# Interface mutations in a nanobody designed against an antibiotic biosynthesis monooxygenase

The target is an antibiotic biosynthesis monooxygenase from Bacteroidota. The site is a lysine-rich helical surface with an adjoining strand, and the binder is a 118-residue nanobody. All structures are generated computationally, and every effect on binding is predicted from them rather than measured.

Target sequence: MMRKIKIAKTGLAFPILILTVQTLVSCTKPAVQMESHQKVRLAKLIIDSTQLETYQAMLKEEIEASMRLEPGVMTLYAVAEKDNPAHITILEIYASEDAYKIHLQTPHFIKYKTGTKDMVKSLELVETIPLIPDMKIK

Starting nanobody: QVQLVESGGGLVQAGGSLRLSCVVSGSISEDTILGWYRQAPGKQRELVAAISYLGGTGYVDSVKGRFTISKDNAKKTVYLQMNSLKPEDTADYFCNLEPETTITDDVWGQGTQVTVSS

Here is the predicted structure of the unmutated complex.
Amino acid sequence: MMRKIKIAKTGLAFPILILTVQTLVSCTKPAVQMESHQKVRLAKLIIDSTQLETYQAMLKEEIEASMRLEPGVMTLYAVAEKDNPAHITILEIYASEDAYKIHLQTPHFIKYKTGTKDMVKSLELVETIPLIPDMKIK
Amino acid sequence: QVQLVESGGGLVQAGGSLRLSCVVSGSISEDTILGWYRQAPGKQRELVAAISYLGGTGYVDSVKGRFTISKDNAKKTVYLQMNSLKPEDTADYFCNLEPETTITDDVWGQGTQVTVSS
Repeated sequence: MMRKIKIAKTGLAFPILILTVQTLVSCTKPAVQMESHQKVRLAKLIIDSTQLETYQAMLKEEIEASMRLEPGVMTLYAVAEKDNPAHITILEIYASEDAYKIHLQTPHFIKYKTGTKDMVKSLELVETIPLIPDMKIK
Repeated sequence: QVQLVESGGGLVQAGGSLRLSCVVSGSISEDTILGWYRQAPGKQRELVAAISYLGGTGYVDSVKGRFTISKDNAKKTVYLQMNSLKPEDTADYFCNLEPETTITDDVWGQGTQVTVSS
């Protein structure tokens, strides 16, 4: 005698509880890795001495615009050697790598870089580590 | 290993327009500036326009409002749209790729001649 167990009634077949142990761990990951370290480097340049006055004027315009318009440019401090004024060193401090990348997109940087291209005889960029973290230029 | 190939130069009447193209073969890094320069006979080469990796632009004053630099990243192509052309725009036009981090690794195209007749 077939029982009807079709029990299949089945209503007794408990739904398979698929327990997903899905933990949301996203709250510990920084959604965007903000650059928390300043970018600090030295730019060492040798300028064509016959174009030095023109170069310095273009550098001045670029630095003044950068300092005025870009909160991410902490300093661009340019010096020339007293006995060799075509030899220029610039201490560059950016708030972050992202601030440096933004600086490269600005009209004042582009004007300077492209406009002085034929005046610069040598460029050396030296990545540096601040010896005193969070030191500020007064 | 980067190469630049210009096209689009030619002869045009004053007041006319031309579009120059510069196709870049090879990789373009985020620190590069692409530019158009020109050199008229007996003159020094001069900047015309430049564009940064993320699209920042710069122009020499004599072409502002008449020339537009742009790029298409998918085609690795830089354009110079030249409108309201004048006889003094007559020159060889050169595409240049310059990394921010060096002055010795820039790349030049062969140039394309633009002649603006009066």

Numbering is sequential along each chain and follows no antibody scheme. In the starting model, CDR2 meets target Q105 and I110, acidic CDR3 residues pair with target R41, K113 and K117, and binder T101 and I103 lie against the strand. Each variant is made from and compared with the current lead, initially this design.

## L54R+E98R

L54R+E98R is predicted to bind far worse. In the lead, binder L54 in CDR2 rests against target Q105 and forms a backbone hydrogen bond with it, while E98 in CDR3 makes salt bridges to target K113 and K117. The variant has no reliable pose. Repulsion between R98 and the lysines is plausible, but neither mutation is tested alone.

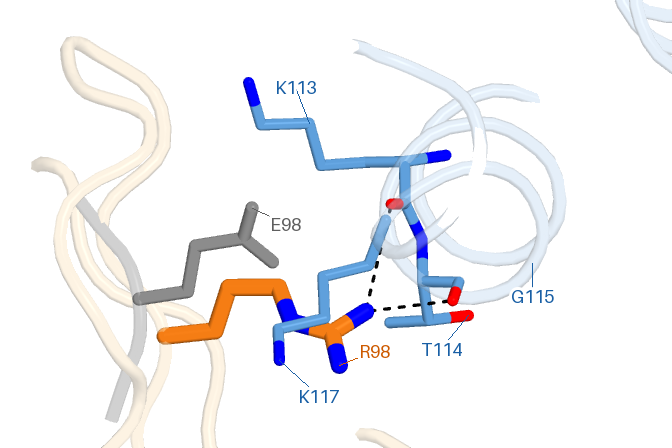
E98R is shown near target K113, T114 and K117, with the old side chain gray, the new one orange and target residues blue. The close-ups each come from a single predicted structure, whose polar contacts are dashed; some don't hold up in repeat predictions, and the text doesn't count them.

## D106G

D106G, in CDR3, is predicted to diminish binding. Glycine removes the carboxylate that pairs with target K117, and the placement of the nanobody becomes uncertain. The lost salt bridge or a more flexible loop could be responsible.

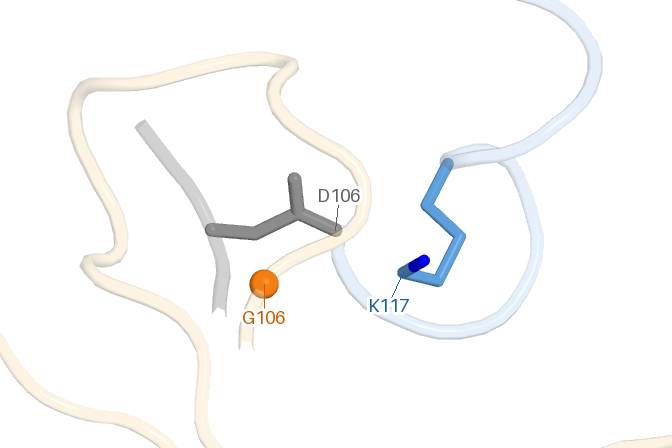
D106G is shown beside target K117.

## I33L+S52D

I33L+S52D comes out far behind in the prediction. Binder I33 in CDR1 originally lies against target K113, while S52 in CDR2 hydrogen-bonds to target Q105 and touches I110. No dependable arrangement emerges for the variant. Aspartate may fit poorly beside the nonpolar I110, although this pair cannot separate that effect from the altered branching at binder position 33.

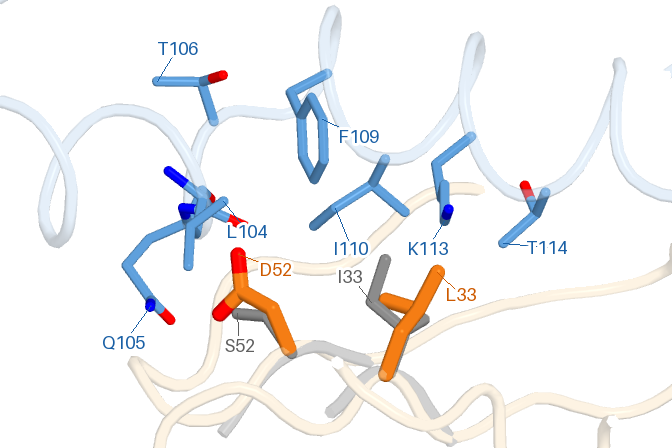
I33L+S52D is overlaid on the lead's pose, near target Q105, I110 and K113.

## S52R

With S52R, predicted binding is greatly reduced. A long, charged side chain replaces the small serine next to target Q105 and I110, and the complex is no longer modelled with confidence. The space probably cannot accommodate arginine.

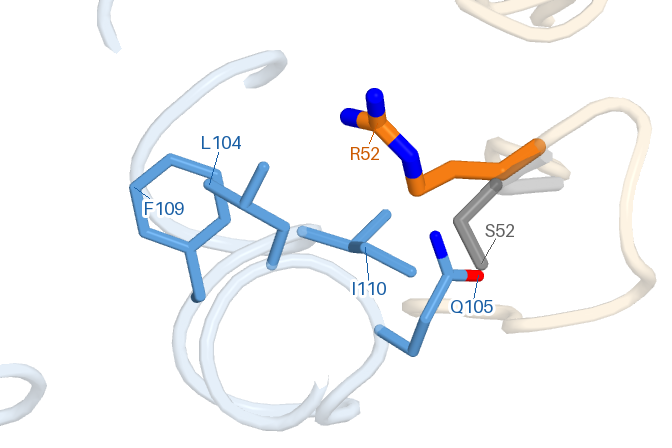
S52R is shown with target L104, Q105, F109 and I110.

## A50L

A50L leaves predicted binding about the same. This CDR2 alanine only grazes target I110 and T114, whereas leucine packs against K113 and T114. The pose shifts: binder L47 gains contact with target K117, but binder E98 loses its packing against K113 and K117, and binder E100 its salt bridge to target R41. These changes may cancel out, and the mutation is not kept.

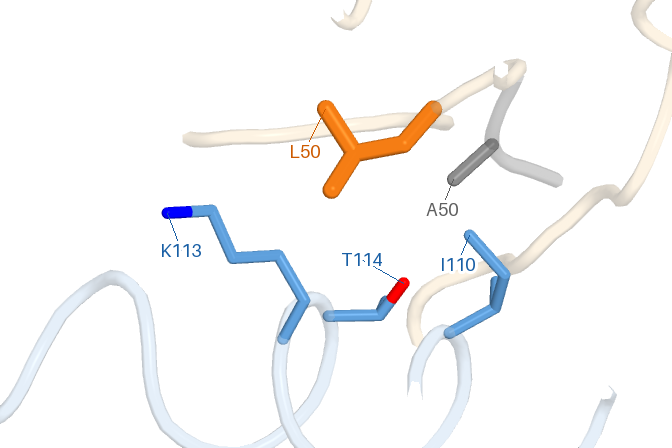
A50L is shown with target I110, K113 and T114.

## Y53F

Y53F performs on a par with the lead in silico. Either aromatic ring at this CDR2 position makes only marginal contact with target Q105, which suggests that the tyrosine hydroxyl contributes little.

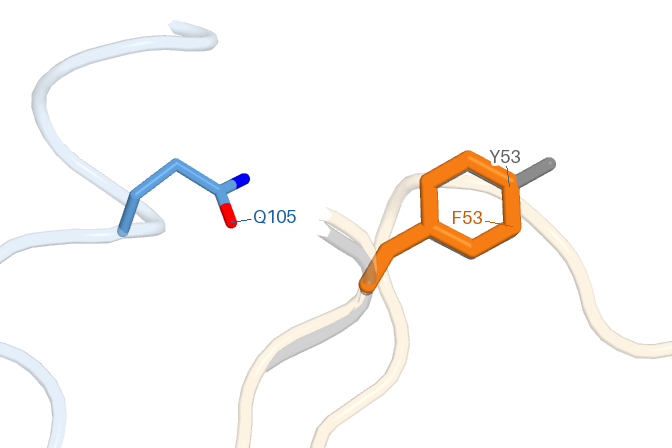
Y53F is shown beside target Q105.

## T104D

Predicted binding is essentially unchanged by T104D. Neither threonine nor aspartate at this CDR3 position holds a contact with the target, so the added charge apparently finds no partner despite the site's many lysines.

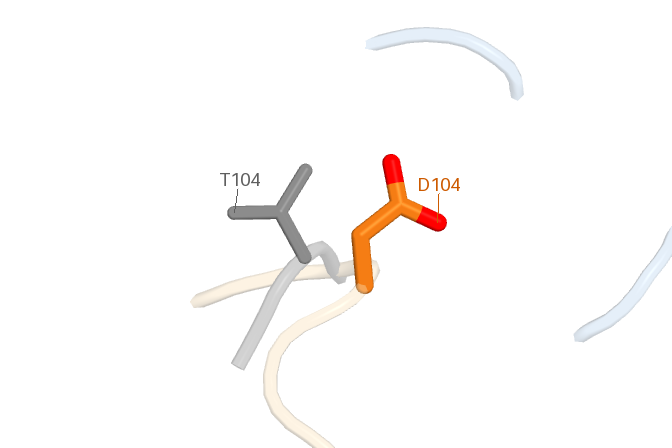
Binder T104D is shown, with no target residue near enough to draw.

## S52D

S52D alone underperforms severely in silico. The serine contacts with target Q105 and I110 give way to an uncertain pose. Aspartate is therefore enough to cause a large predicted loss without I33L, possibly because a carboxylate is costly to bury in this confined space.

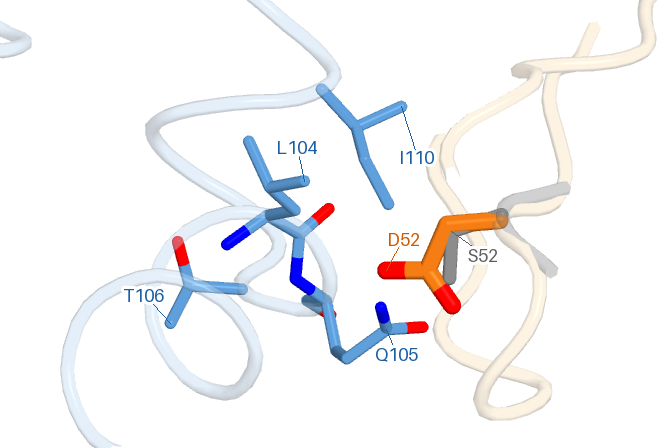
S52D is overlaid on the lead's pose, near target L104, Q105, T106 and I110.

## I33M+S52L

I33M+S52L is predicted to diminish binding sharply. It alters the side chains that meet target K113, Q105 and I110, and yields no trustworthy pose from which to read new contacts. Crowding by leucine would be consistent with the arginine result at binder position 52, but I33M may also contribute.

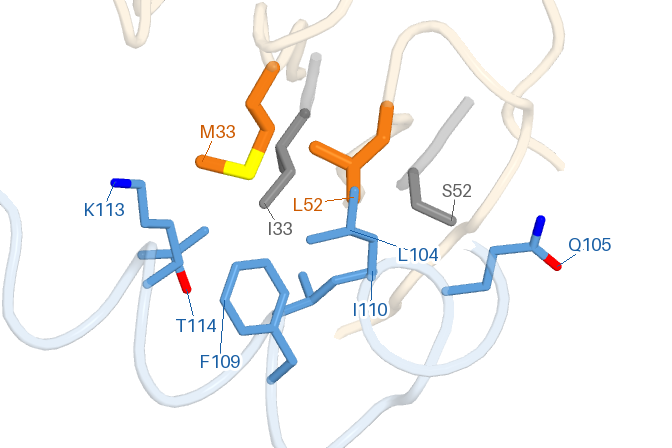
I33M+S52L is shown with target Q105, I110, K113 and their neighbours.

## S52V

S52V comes out level in the prediction, and the starting design remains the current lead. Valine still packs against target Q105 and I110. The serine's hydrogen bond disappears, while binder G55 gains a backbone hydrogen bond to Q105. A compact, uncharged side chain thus seems to matter more here than the hydroxyl.

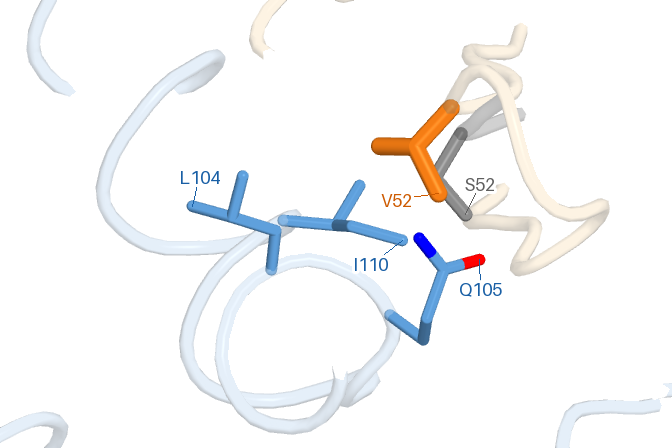
S52V is shown with target L104, Q105 and I110.

## G58Y

G58Y is predicted to boost binding greatly, and the variant becomes the current lead. Glycine at this CDR2 position scarcely reaches target I110, whereas tyrosine lies against both I110 and K111. A broad ring suits the isoleucine and the hydrocarbon part of the lysine. This added packing likely accounts for the gain, which comes even though binder E98 loses its salt bridge to target K117.

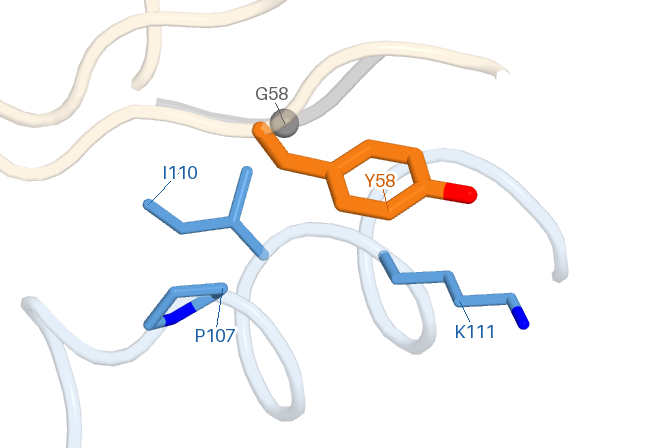
G58Y is shown with target P107, I110 and K111.

## S52A

S52A outperforms the G58Y lead in silico and is carried forward. Alanine preserves the packing against target Q105 and I110 without the serine's hydrogen bond, and binder G56 gains a backbone hydrogen bond to Q105. The smaller side chain may let CDR2 settle against the helix. That reading fits the tolerance for valine and the losses in variants with longer or charged residues, although those variants lack Y58.

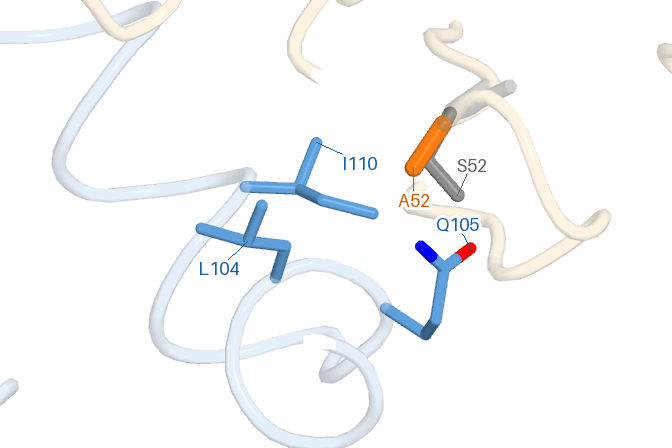
S52A is shown with target L104, Q105 and I110.

## E98L+E100V

E98L+E100V is predicted to bind better, and both CDR3 mutations join S52A+G58Y in the current lead. Binder L98 keeps the glutamate's contacts with target K113 and K117 and adds T114. Binder V100 retains packing against target F109 and the backbone hydrogen bond to K113, but gives up the salt bridge to target R41, the hydrogen bond to target Y100 and contact with target L104. Elsewhere, binder D106 gains packing against K117, and framework L47 loses contact with T114.

Nonpolar side chains may suit the phenylalanine and the lysine stems because, unlike glutamates, they shed water at little cost. Neither mutation is isolated, so the gain belongs to the pair.

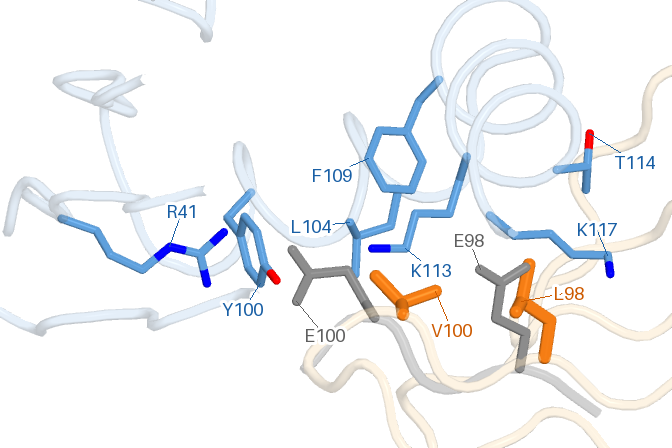
E98L+E100V is shown with target R41, Y100, L104, F109, K113, T114 and K117.

## D31E

D31E has no clear effect on predicted binding and is not retained. The CDR1 aspartate only brushes target L104, while the longer glutamate packs against target Y100 and L104 and hydrogen-bonds to the tyrosine. The contacts do not explain why this brings no gain.

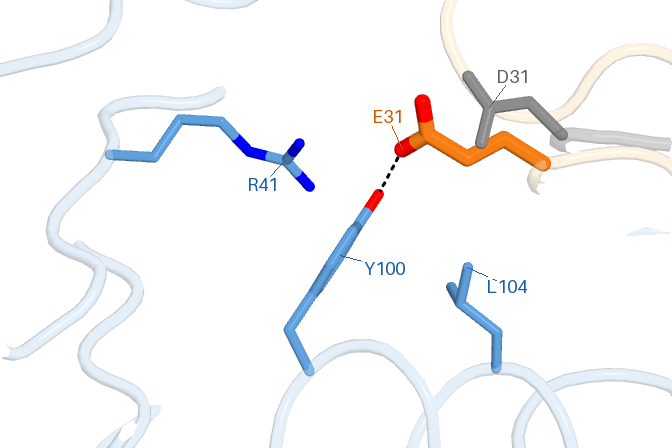
D31E is shown with target R41, Y100 and L104.

## L98I

L98I matches the lead in silico, so leucine stays. Both isomers contact target K113, T114 and K117, suggesting that either nonpolar shape fits. Binder L47 regains contact with T114, while binder D106 loses its packing against K117 and sits near the like-charged target D118.

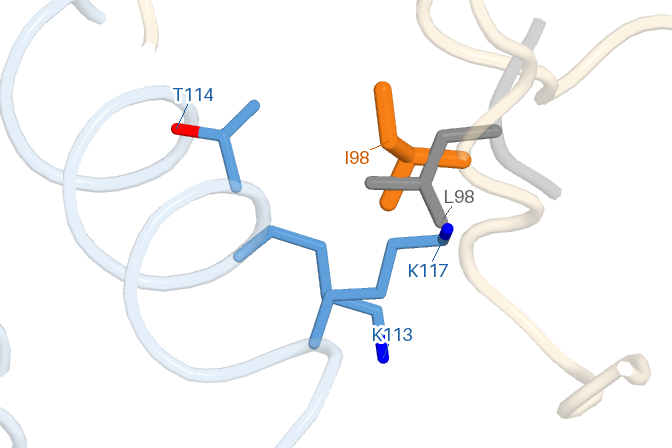
L98I is shown with target K113, T114 and K117.

## D105F

With D105F, predicted binding is about unchanged, and the lead stands. Neither residue at this CDR3 position engages the target consistently, so the ring apparently has no surface to cover. Binder D106 approaches target D118 and binder I103 loses contact with target L123, without an evident net effect.

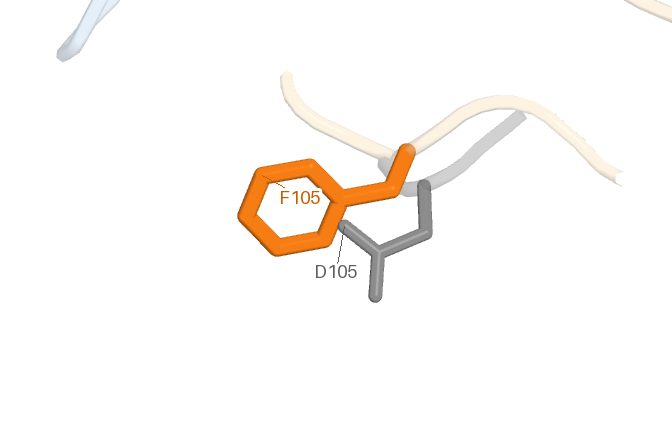
Binder D105F is shown, with no target residue near enough to draw.

## T102I

T102I comes out even in the prediction and is not adopted. Both side chains at this CDR3 position only skim target L123, probably too lightly for added hydrophobicity to count. Neighbouring binder I103 gains contact with target V120.

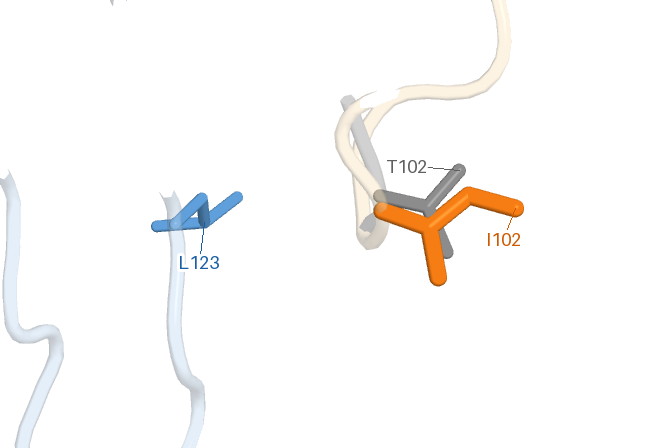
T102I is shown beside target L123.

## S52A+G58Y+E98L+E100V and the preferences of the site

The best design overall carries S52A+G58Y+E98L+E100V. It is predicted to bind far better than the starting nanobody, and its interface is modelled with confidence.

Final nanobody: QVQLVESGGGLVQAGGSLRLSCVVSGSISEDTILGWYRQAPGKQRELVAAIAYLGGTYYVDSVKGRFTISKDNAKKTVYLQMNSLKPEDTADYFCNLLPVTTITDDVWGQGTQVTVSS

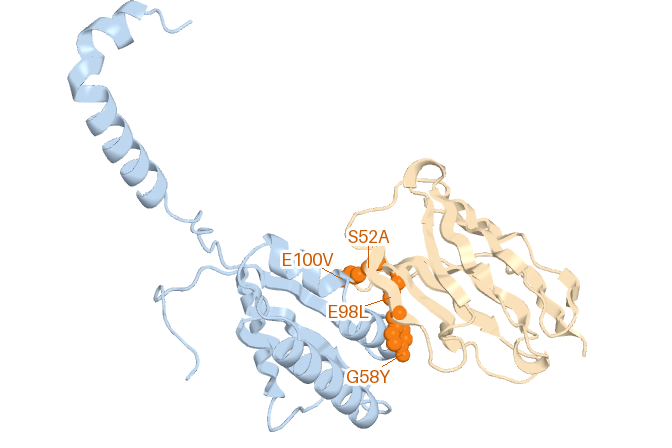
The final complex is shown with the target pale blue, the binder pale orange and the side chains that differ from the start as orange spheres.

The predictions favor a binder that covers the target's helical face with nonpolar and aromatic side chains while keeping backbone hydrogen bonds. In CDR2, they favor tyrosine at position 58, against target P107, I110 and K111, and a small, uncharged residue at 52, with alanine the best of those tried. Binder L54, G55 and G56 hold target Q105 through backbone hydrogen bonds.

In CDR3, leucine or isoleucine at 98 together with valine at 100 is preferred to the glutamate pair, despite the nearby lysines. Binder D106, which forms a salt bridge to target K117, appears worth keeping. The modelled interface also includes binder I33 against target I110 and K113, framework Y37 against K117, and binder T101 and I103 along the strand, though none of these is tested individually.

The predictions argue against long or charged side chains at binder position 52, glycine at 106, and the arginine pair at 54 and 98. The substitutions tried at 31, 50, 53, 102, 104 and 105 offer no predicted advantage, even where they add contacts.